Engineer: The binder covers a patch of the target made almost entirely of loops, where aromatic and other greasy side chains sit among charged ones. The target is a DUF6970 domain-containing protein from Bacteroidota, and the binder is a small designed protein of 92 residues. Structures and outcomes alike are computed: every verdict on binding is read from predicted models, and no one has measured any of them.

Target sequence: MQTLIKKFEAEKVQNPPRSIYSYTYKSKTVYYVTAPCCDFFTDLYDENCNLIGHPDGGFTGKGDMKMPDFEKEKSNEKLIWTDSRK

Starting binder sequence: GKAELRRETEESLAASEKALAAKLAAGEKLSPAEEGMPEPSEEDKREVLRKRSVNFLIQNLRQQRENAGSPKVTIAMLRERIAMKRFMLANL

What holds the starting design in place?

Analyst: In the model, the binder's loop from A33 to P40 runs over the target's L51, H54, F41 and M65. R52 forms a salt bridge with the target's D39, and Q64 hydrogen-bonds to the same residue. The last helix lays M77, E80 and M84 against the target's F40, F41 and F59. This design is the first current lead.

Engineer: Round 1 pairs E35A, in the loop, with Q64M, on helix 3. Compared with the current lead, does binding improve?

Analyst: No, binding is predicted to decline, so the lead stays. A35 keeps the hydrogen bond to the target's K66, because the binder's backbone makes it. M64 still packs against F59 but no longer bonds to D39. Methionine has no polar group to offer that acid, which probably costs something, though the substitutions are not separated.

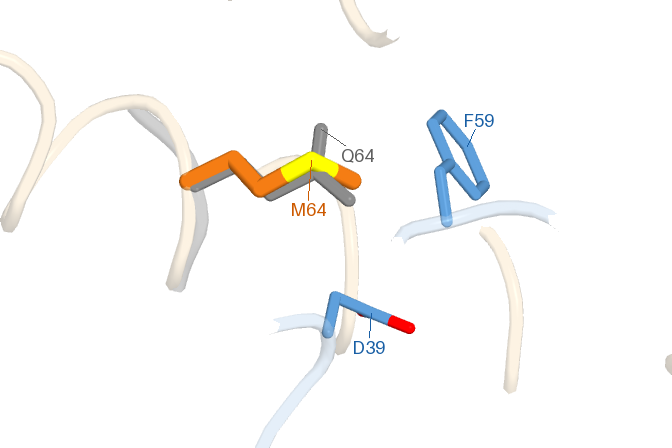
Q64M on the binder, with the old side chain in gray, the new one in orange, and the target's D39 and F59 in blue. Throughout, dashed lines are the polar contacts of just the one model drawn; some don't hold up in repeat predictions, and the text doesn't count them.

Engineer: Round 2 combines K72L, in a loop where the lysine sits near the target's like-charged R18, with M88Q, near the end of the last helix. True or false: binding changes very little?

Analyst: False; the model expects binding to deteriorate, and the lead is kept. L72 escapes the like charge and packs on the target's E11, a poor partner for a greasy side chain. M88 had little contact to lose. Elsewhere D44 gains a salt bridge with K62, but Q64 loses D39 and K85 loses F59. Those losses may outweigh the gain.

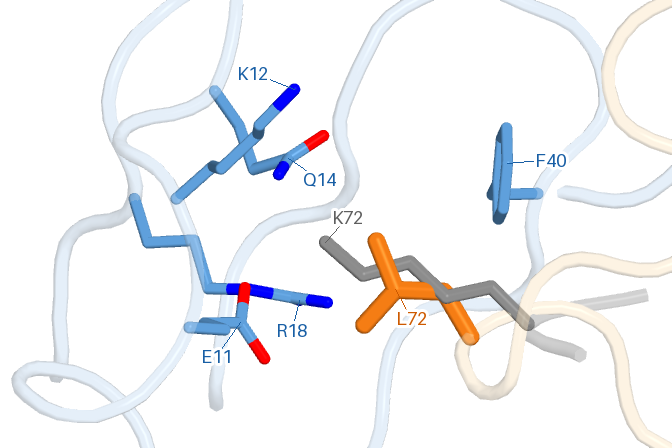
K72L on the binder, beside the target's E11, K12, Q14, R18 and F40.

Engineer: Round 3 tries K72Y together with E35D. How would you characterise the impact on the bound state?

Analyst: It is predicted to be destabilised, and neither substitution is kept. Y72 packs on the target's E11 and its side chain bonds to the backbone of K12. D35 keeps the backbone bond to K66, and D44 again reaches K62. On paper the contacts grow, so they don't explain the decline.

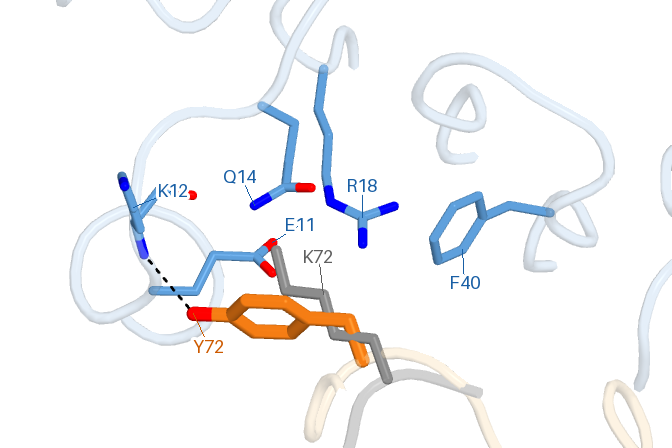
K72Y on the binder, beside the target's E11, K12, Q14, R18 and F40.

Engineer: Round 4 makes Q64V on helix 3 and E80Q on helix 4. Is binding better than in the current lead?

Analyst: No, the predicted binding falls a long way, and the lead stands. V64 shifts onto the target's C38 and D39, losing the bond to D39. Q80 keeps F41 and the bond to the backbone of F59, but gives up T60 and its packing on G58 and F59. R52 also loses its salt bridge with D39. Losing charge at 80 may matter, but the pair can't be untangled.

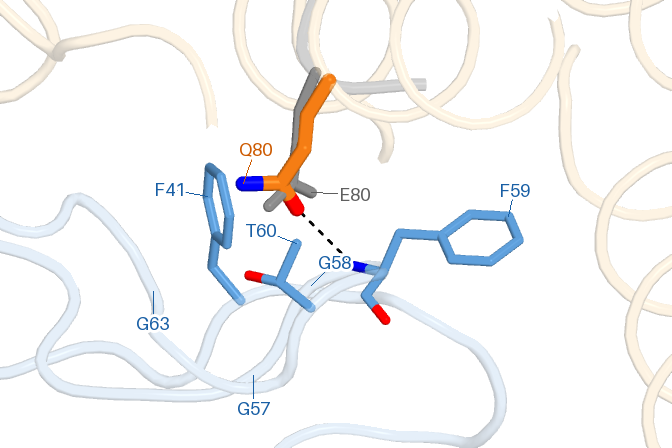
E80Q on the binder, with the target's F41, G57, G58, F59, T60 and G63.

Engineer: Round 5 changes neighbours on the last helix, M84H and K85E. True or false: this makes very little difference to binding?

Analyst: False; binding is predicted to deteriorate, so the lead is unchanged. H84 still packs on the target's F59, but E85 has no lasting contact, where K85 had lain against that same ring. A likely reason is that the shorter, acidic side chain offers F59 less greasy surface.

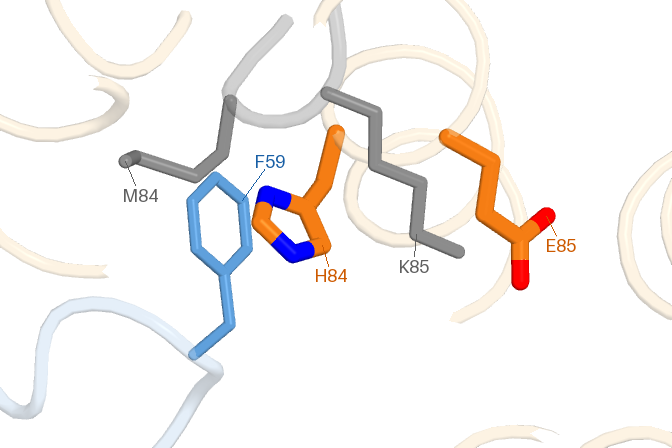
M84H and K85E on the binder, facing the target's F59.

Engineer: Round 6 puts E34K in the loop and N67R on helix 3. In the current lead, E34 bonds to and packs on the target's H54, while N67 only grazes F40. What happens to the bound state?

Analyst: It is predicted to be strongly destabilised: the model no longer settles on a trustworthy arrangement of the two proteins. The lead stays. With no reliable pose there are no new contacts to read. Reversing the charge beside H54 is a plausible cause, but N67R changes too, so the blame can't be assigned.

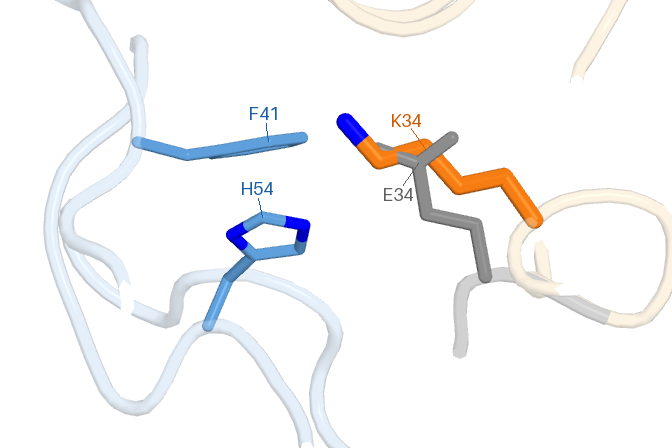
E34K on the binder, near the target's F41 and H54.

Engineer: Round 7 is D44Y, on helix 2 where the aspartate packs on the target's K62, with N67E on helix 3. Does this version improve binding?

Analyst: No, a large decline is predicted, and the current lead remains. Again the placement of the binder can't be relied on. Tyrosine gives up the negative charge that suits K62, which may contribute, but N67E could be just as responsible.

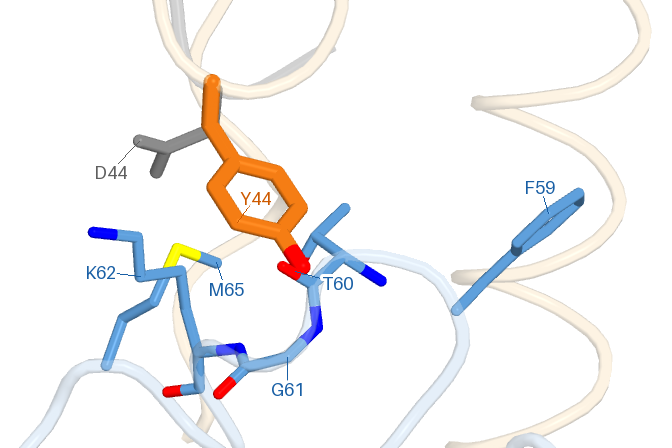
D44Y on the binder, laid onto the earlier pose, with the target's F59, T60, G61, K62 and M65.

Engineer: Round 8 takes E35A again, now with M37Q. M37 sits in the loop, packed on the target's F41 and D64. True or false: binding hardly changes?

Analyst: False; it is expected to deteriorate badly, and the lead holds. No dependable complex emerges. E35A also appears in round 1, where the drop is smaller and the pose survives, so M37Q looks the more suspect here. Swapping a greasy side chain for a polar one against F41 would fit that, as an inference.

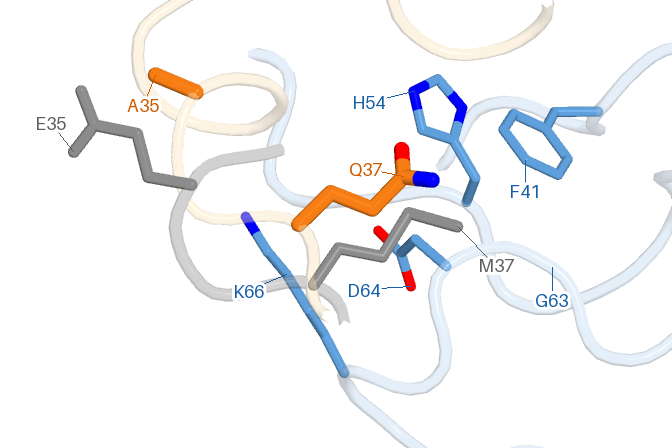
M37Q and E35A on the binder, with the target's F41, H54, G63, D64 and K66.

Engineer: Round 9 makes two serines in loops, A33S and R52S. How does the bound state respond?

Analyst: It is predicted to be heavily destabilised, and both are dropped. S33 keeps L51 and its backbone bond to the target's K66, but loses I52. S52 touches nothing steadily, so the salt bridge with D39 and the contacts with F59 are gone. N60 now bonds to D39 and D44 pairs with K62, without rescuing the design. The lost positive charge at 52 is the likelier cause.

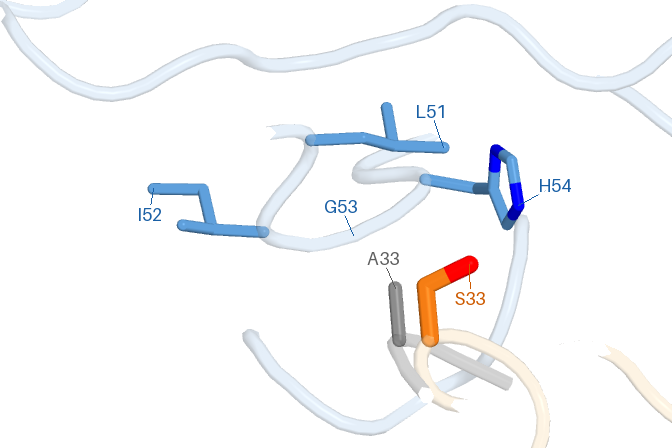
A33S on the binder, with the target's L51, I52, G53 and H54.

Engineer: Round 10 makes the last helix greasier with E80M and M84F. Does binding improve on the current lead?

Analyst: No, it is predicted to drop sharply, so the lead stays as it is. F84 still packs on the target's F59, but M80 merely brushes F41 and T60 and loses both hydrogen bonds E80 made. R52 also lets go of D39 and F59. Methionine can't replace a charged, hydrogen-bonding side chain, which probably hurts.

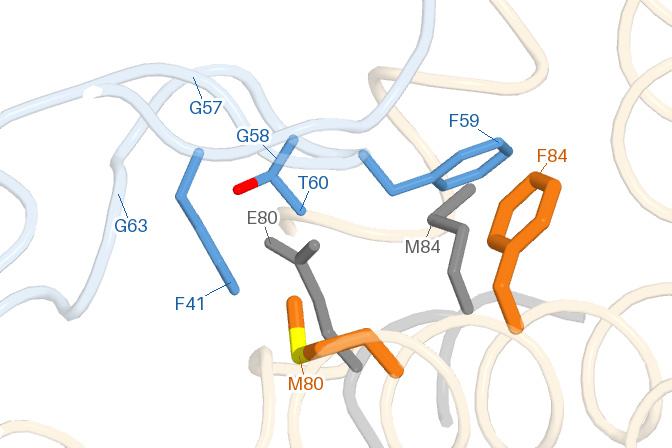
E80M and M84F on the binder, with the target's F41, G57, G58, F59, T60 and G63.

Engineer: Round 11 joins P38L, a loop residue packed on the target's M65, with V73S, a loop residue packed on F40. True or false: binding stays about the same?

Analyst: False; the prediction is that binding deteriorates, and the lead is kept. L38 still packs on M65 and adds a backbone-to-backbone bond with D64. S73 now has only a slight touch on F40. Serine is smaller and more polar than valine, so weaker packing there may be part of it, despite new contacts elsewhere.

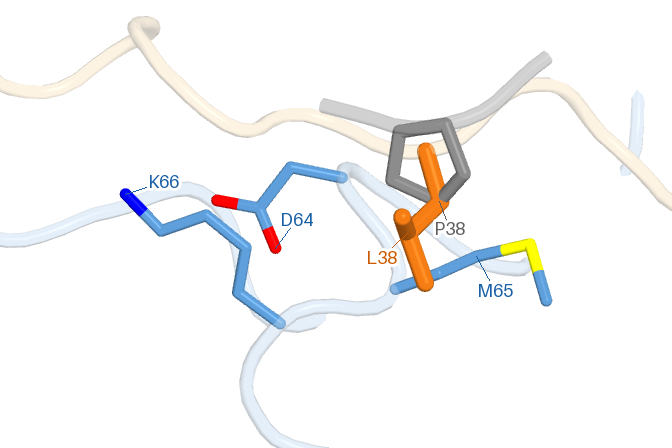
P38L on the binder, with the target's D64, M65 and K66.

Engineer: Round 12 replaces loop neighbours, A33G and E34F. What is the effect on the bound state?

Analyst: It is predicted to be markedly destabilised, and the lead is untouched. F34 packs widely, on the target's G53, H54, D64 and K66, but its bond to H54 is lost. G33 no longer covers L51 and I52, and E35 loses its backbone bond to K66. The broader packing doesn't pay; glycine's missing side chain may be one reason.

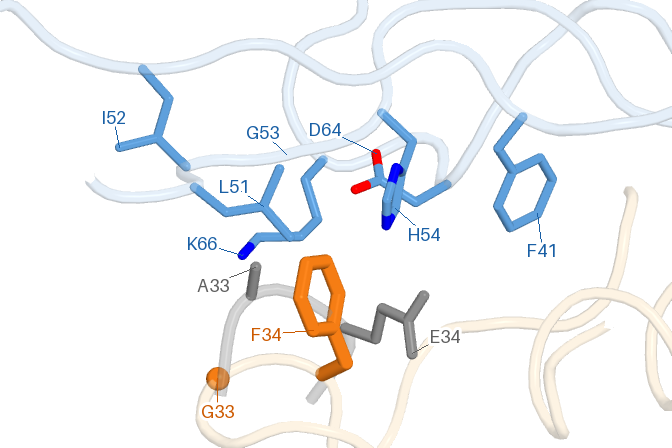
E34F and A33G on the binder, with the target's F41, L51, I52, G53, H54, D64 and K66.

Engineer: Round 13 returns to M84F, this time with L57Q on helix 3, a position without steady target contact. Is this better than the current lead?

Analyst: No, binding is predicted to be weaker, and the lead goes on. F84 packs on the target's F59 just as M84 did, while R52 loses its contacts with F59 and V48 loses T60. Q57 still touches nothing steadily. The drop is smaller than in round 10, which hints that E80M did much of the harm there.

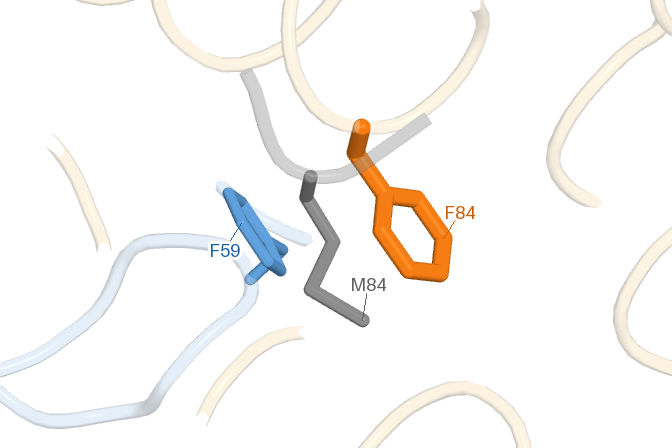
M84F on the binder, facing the target's F59.

Engineer: Round 14 takes E39L, in the loop near the target's M65, and L61F, on helix 3 near F59. True or false: little changes?

Analyst: False; binding is predicted to deteriorate, and neither is carried forward. F61 does pack on F59, but Q64 loses both F59 and its bond to D39. L39 has no more hold on M65 than E39 had. The bulkier ring may be displacing Q64.

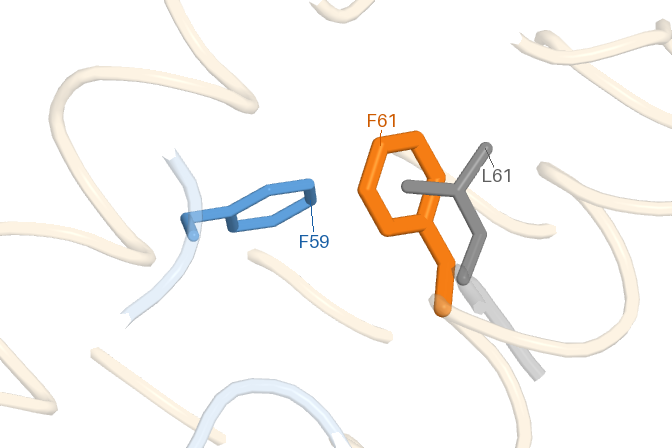
L61F on the binder, facing the target's F59.

Engineer: Round 15 is E34Q in the loop with K85F on the last helix. How is the bound state affected?

Analyst: The models have it destabilised, so the lead stays. Q34 keeps the hydrogen bond to the target's H54 but not the packing, and F85 still lies on F59. E80 loses its bond to T60. Glutamine lacks glutamate's charge, which may suit H54 less well, but K85F could also be at fault.

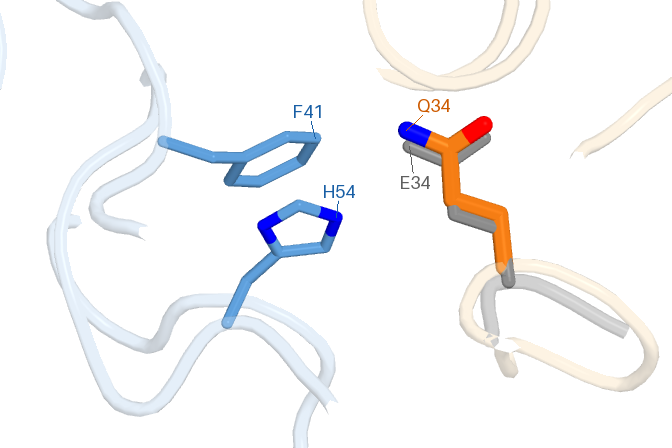
E34Q on the binder, with the target's F41 and H54.

Engineer: Round 16 puts N67M on helix 3 and M77F on helix 4, both near the target's F40. Does binding improve?

Analyst: Yes, it is predicted to improve, and both substitutions carry forward into a new current lead. M67 packs on the target's P36 and F40, where N67 had barely made contact. F77 stays on F40 but lets go of F41. R52 loses F59 and Q64 loses D39, though N60 now bonds to D39. More greasy surface around F40 is the likely benefit, shared between the two as far as anyone can tell.

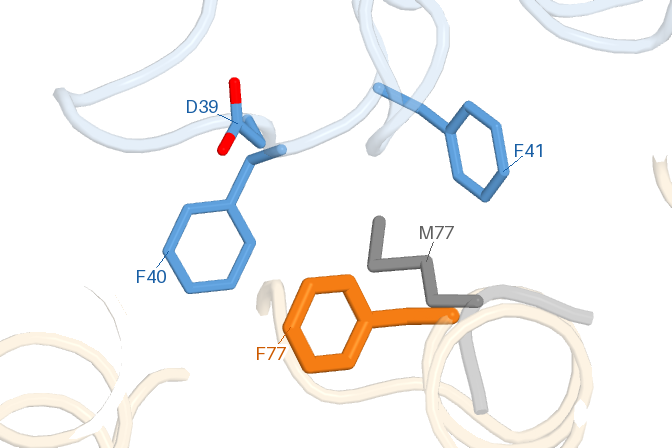
M77F on the binder, with the target's D39, F40 and F41.

Engineer: Round 17 starts from that lead and makes K72E, plus F77M, which restores the original residue. K72 now packs on the target's P36 and F40, bonds to the backbone of F41 and forms a salt bridge with D43. True or false: binding barely moves?

Analyst: False; a severe deterioration is predicted, and the lead keeps K72 and F77. E72 holds only F40. M77 regains F41, but M67 loses P36. An acid at 72 can't pair with the acidic D43, a probable cause, though F77M may add to it.

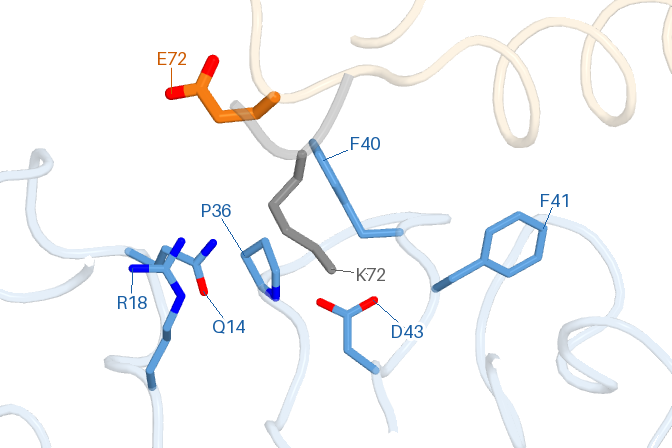
K72E on the binder, with the target's Q14, R18, P36, F40, F41 and D43.

Engineer: Round 18 makes D44P on helix 2 and R81I on helix 4. D44 has its salt bridge with the target's K62, and R81 bonds to the backbone of C38 and D39. What becomes of the bound state?

Analyst: It is predicted to be greatly destabilised, with no believable placement of the binder, so the lead is retained. Both replacements remove a charge that had a role, and proline also tends to disrupt helices. Either could be the cause.

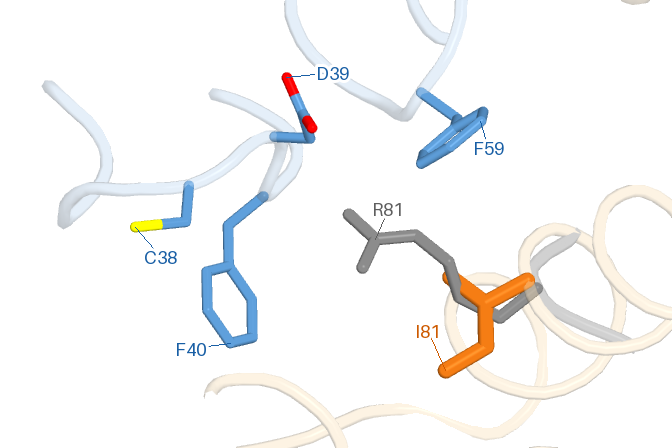
R81I on the binder, laid onto the earlier pose, with the target's C38, D39, F40 and F59.

Engineer: Round 19 tries Q64F on helix 3, where the glutamine now has no steady contact, and M88E near the end of helix 4. Is binding improved?

Analyst: Yes, the prediction is better binding, and both substitutions are carried forward. F64 packs on the target's C38 and F40, and F77 regains F41. E88 touches nothing steadily, so the aromatic ring at 64 is the likelier source of the gain, though the pair isn't separated.

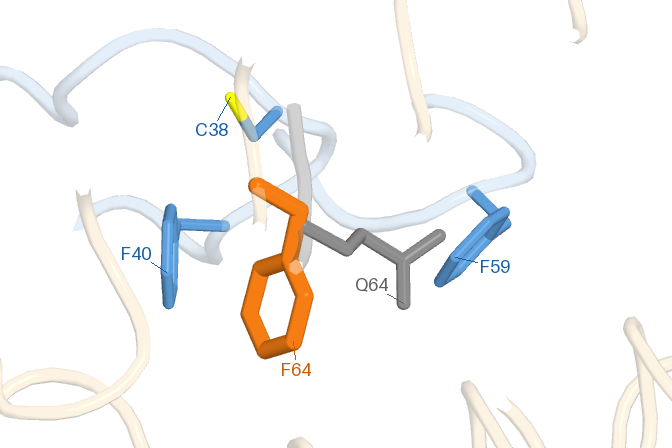
Q64F on the binder, with the target's C38, F40 and F59.

Engineer: So which design finishes best?

Analyst: The one from round 19, carrying N67M, M77F, Q64F and M88E. It is predicted to bind far better than the start.

Final binder sequence: GKAELRRETEESLAASEKALAAKLAAGEKLSPAEEGMPEPSEEDKREVLRKRSVNFLIQNLRQFREMAGSPKVTIAFLRERIAMKRFELANL

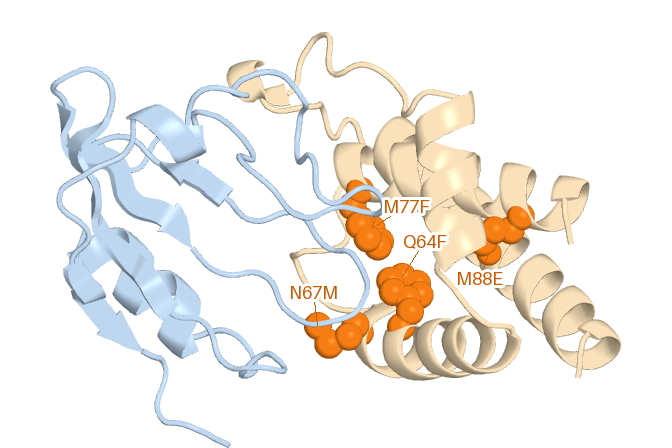
The whole final complex, with the target in pale blue, the binder in pale orange, and the side chains that differ from the start as orange spheres.

Engineer: What does this target want from a binder?

Analyst: The predictions favor a greasy cluster around the target's F40, with phenylalanine at 64 and 77 and methionine at 67. Context matters: at 64, methionine and valine both come with declines, but in the original setting and beside other substitutions. M84 and K85 cover F59, and none of their replacements helps.

Around that cluster, charge needs to stay in place. The predictions favor R52 facing D39, D44 facing K62, K72 near D43, and E80 bonding to the backbone of F59. E34 beside H54 is also best left alone, since lysine, phenylalanine and glutamine all accompany losses. In the loop, A33 and M37 supply small and greasy contacts that seem worth keeping. E35 holds K66 through its backbone, yet no version with a changed side chain does better.

What to avoid is trading these charged residues for greasy, neutral or opposite ones, or counting contacts as proof: several weaker designs gain the D44 salt bridge and still decline. Most substitutions come in pairs, so each lesson is a lead to test singly.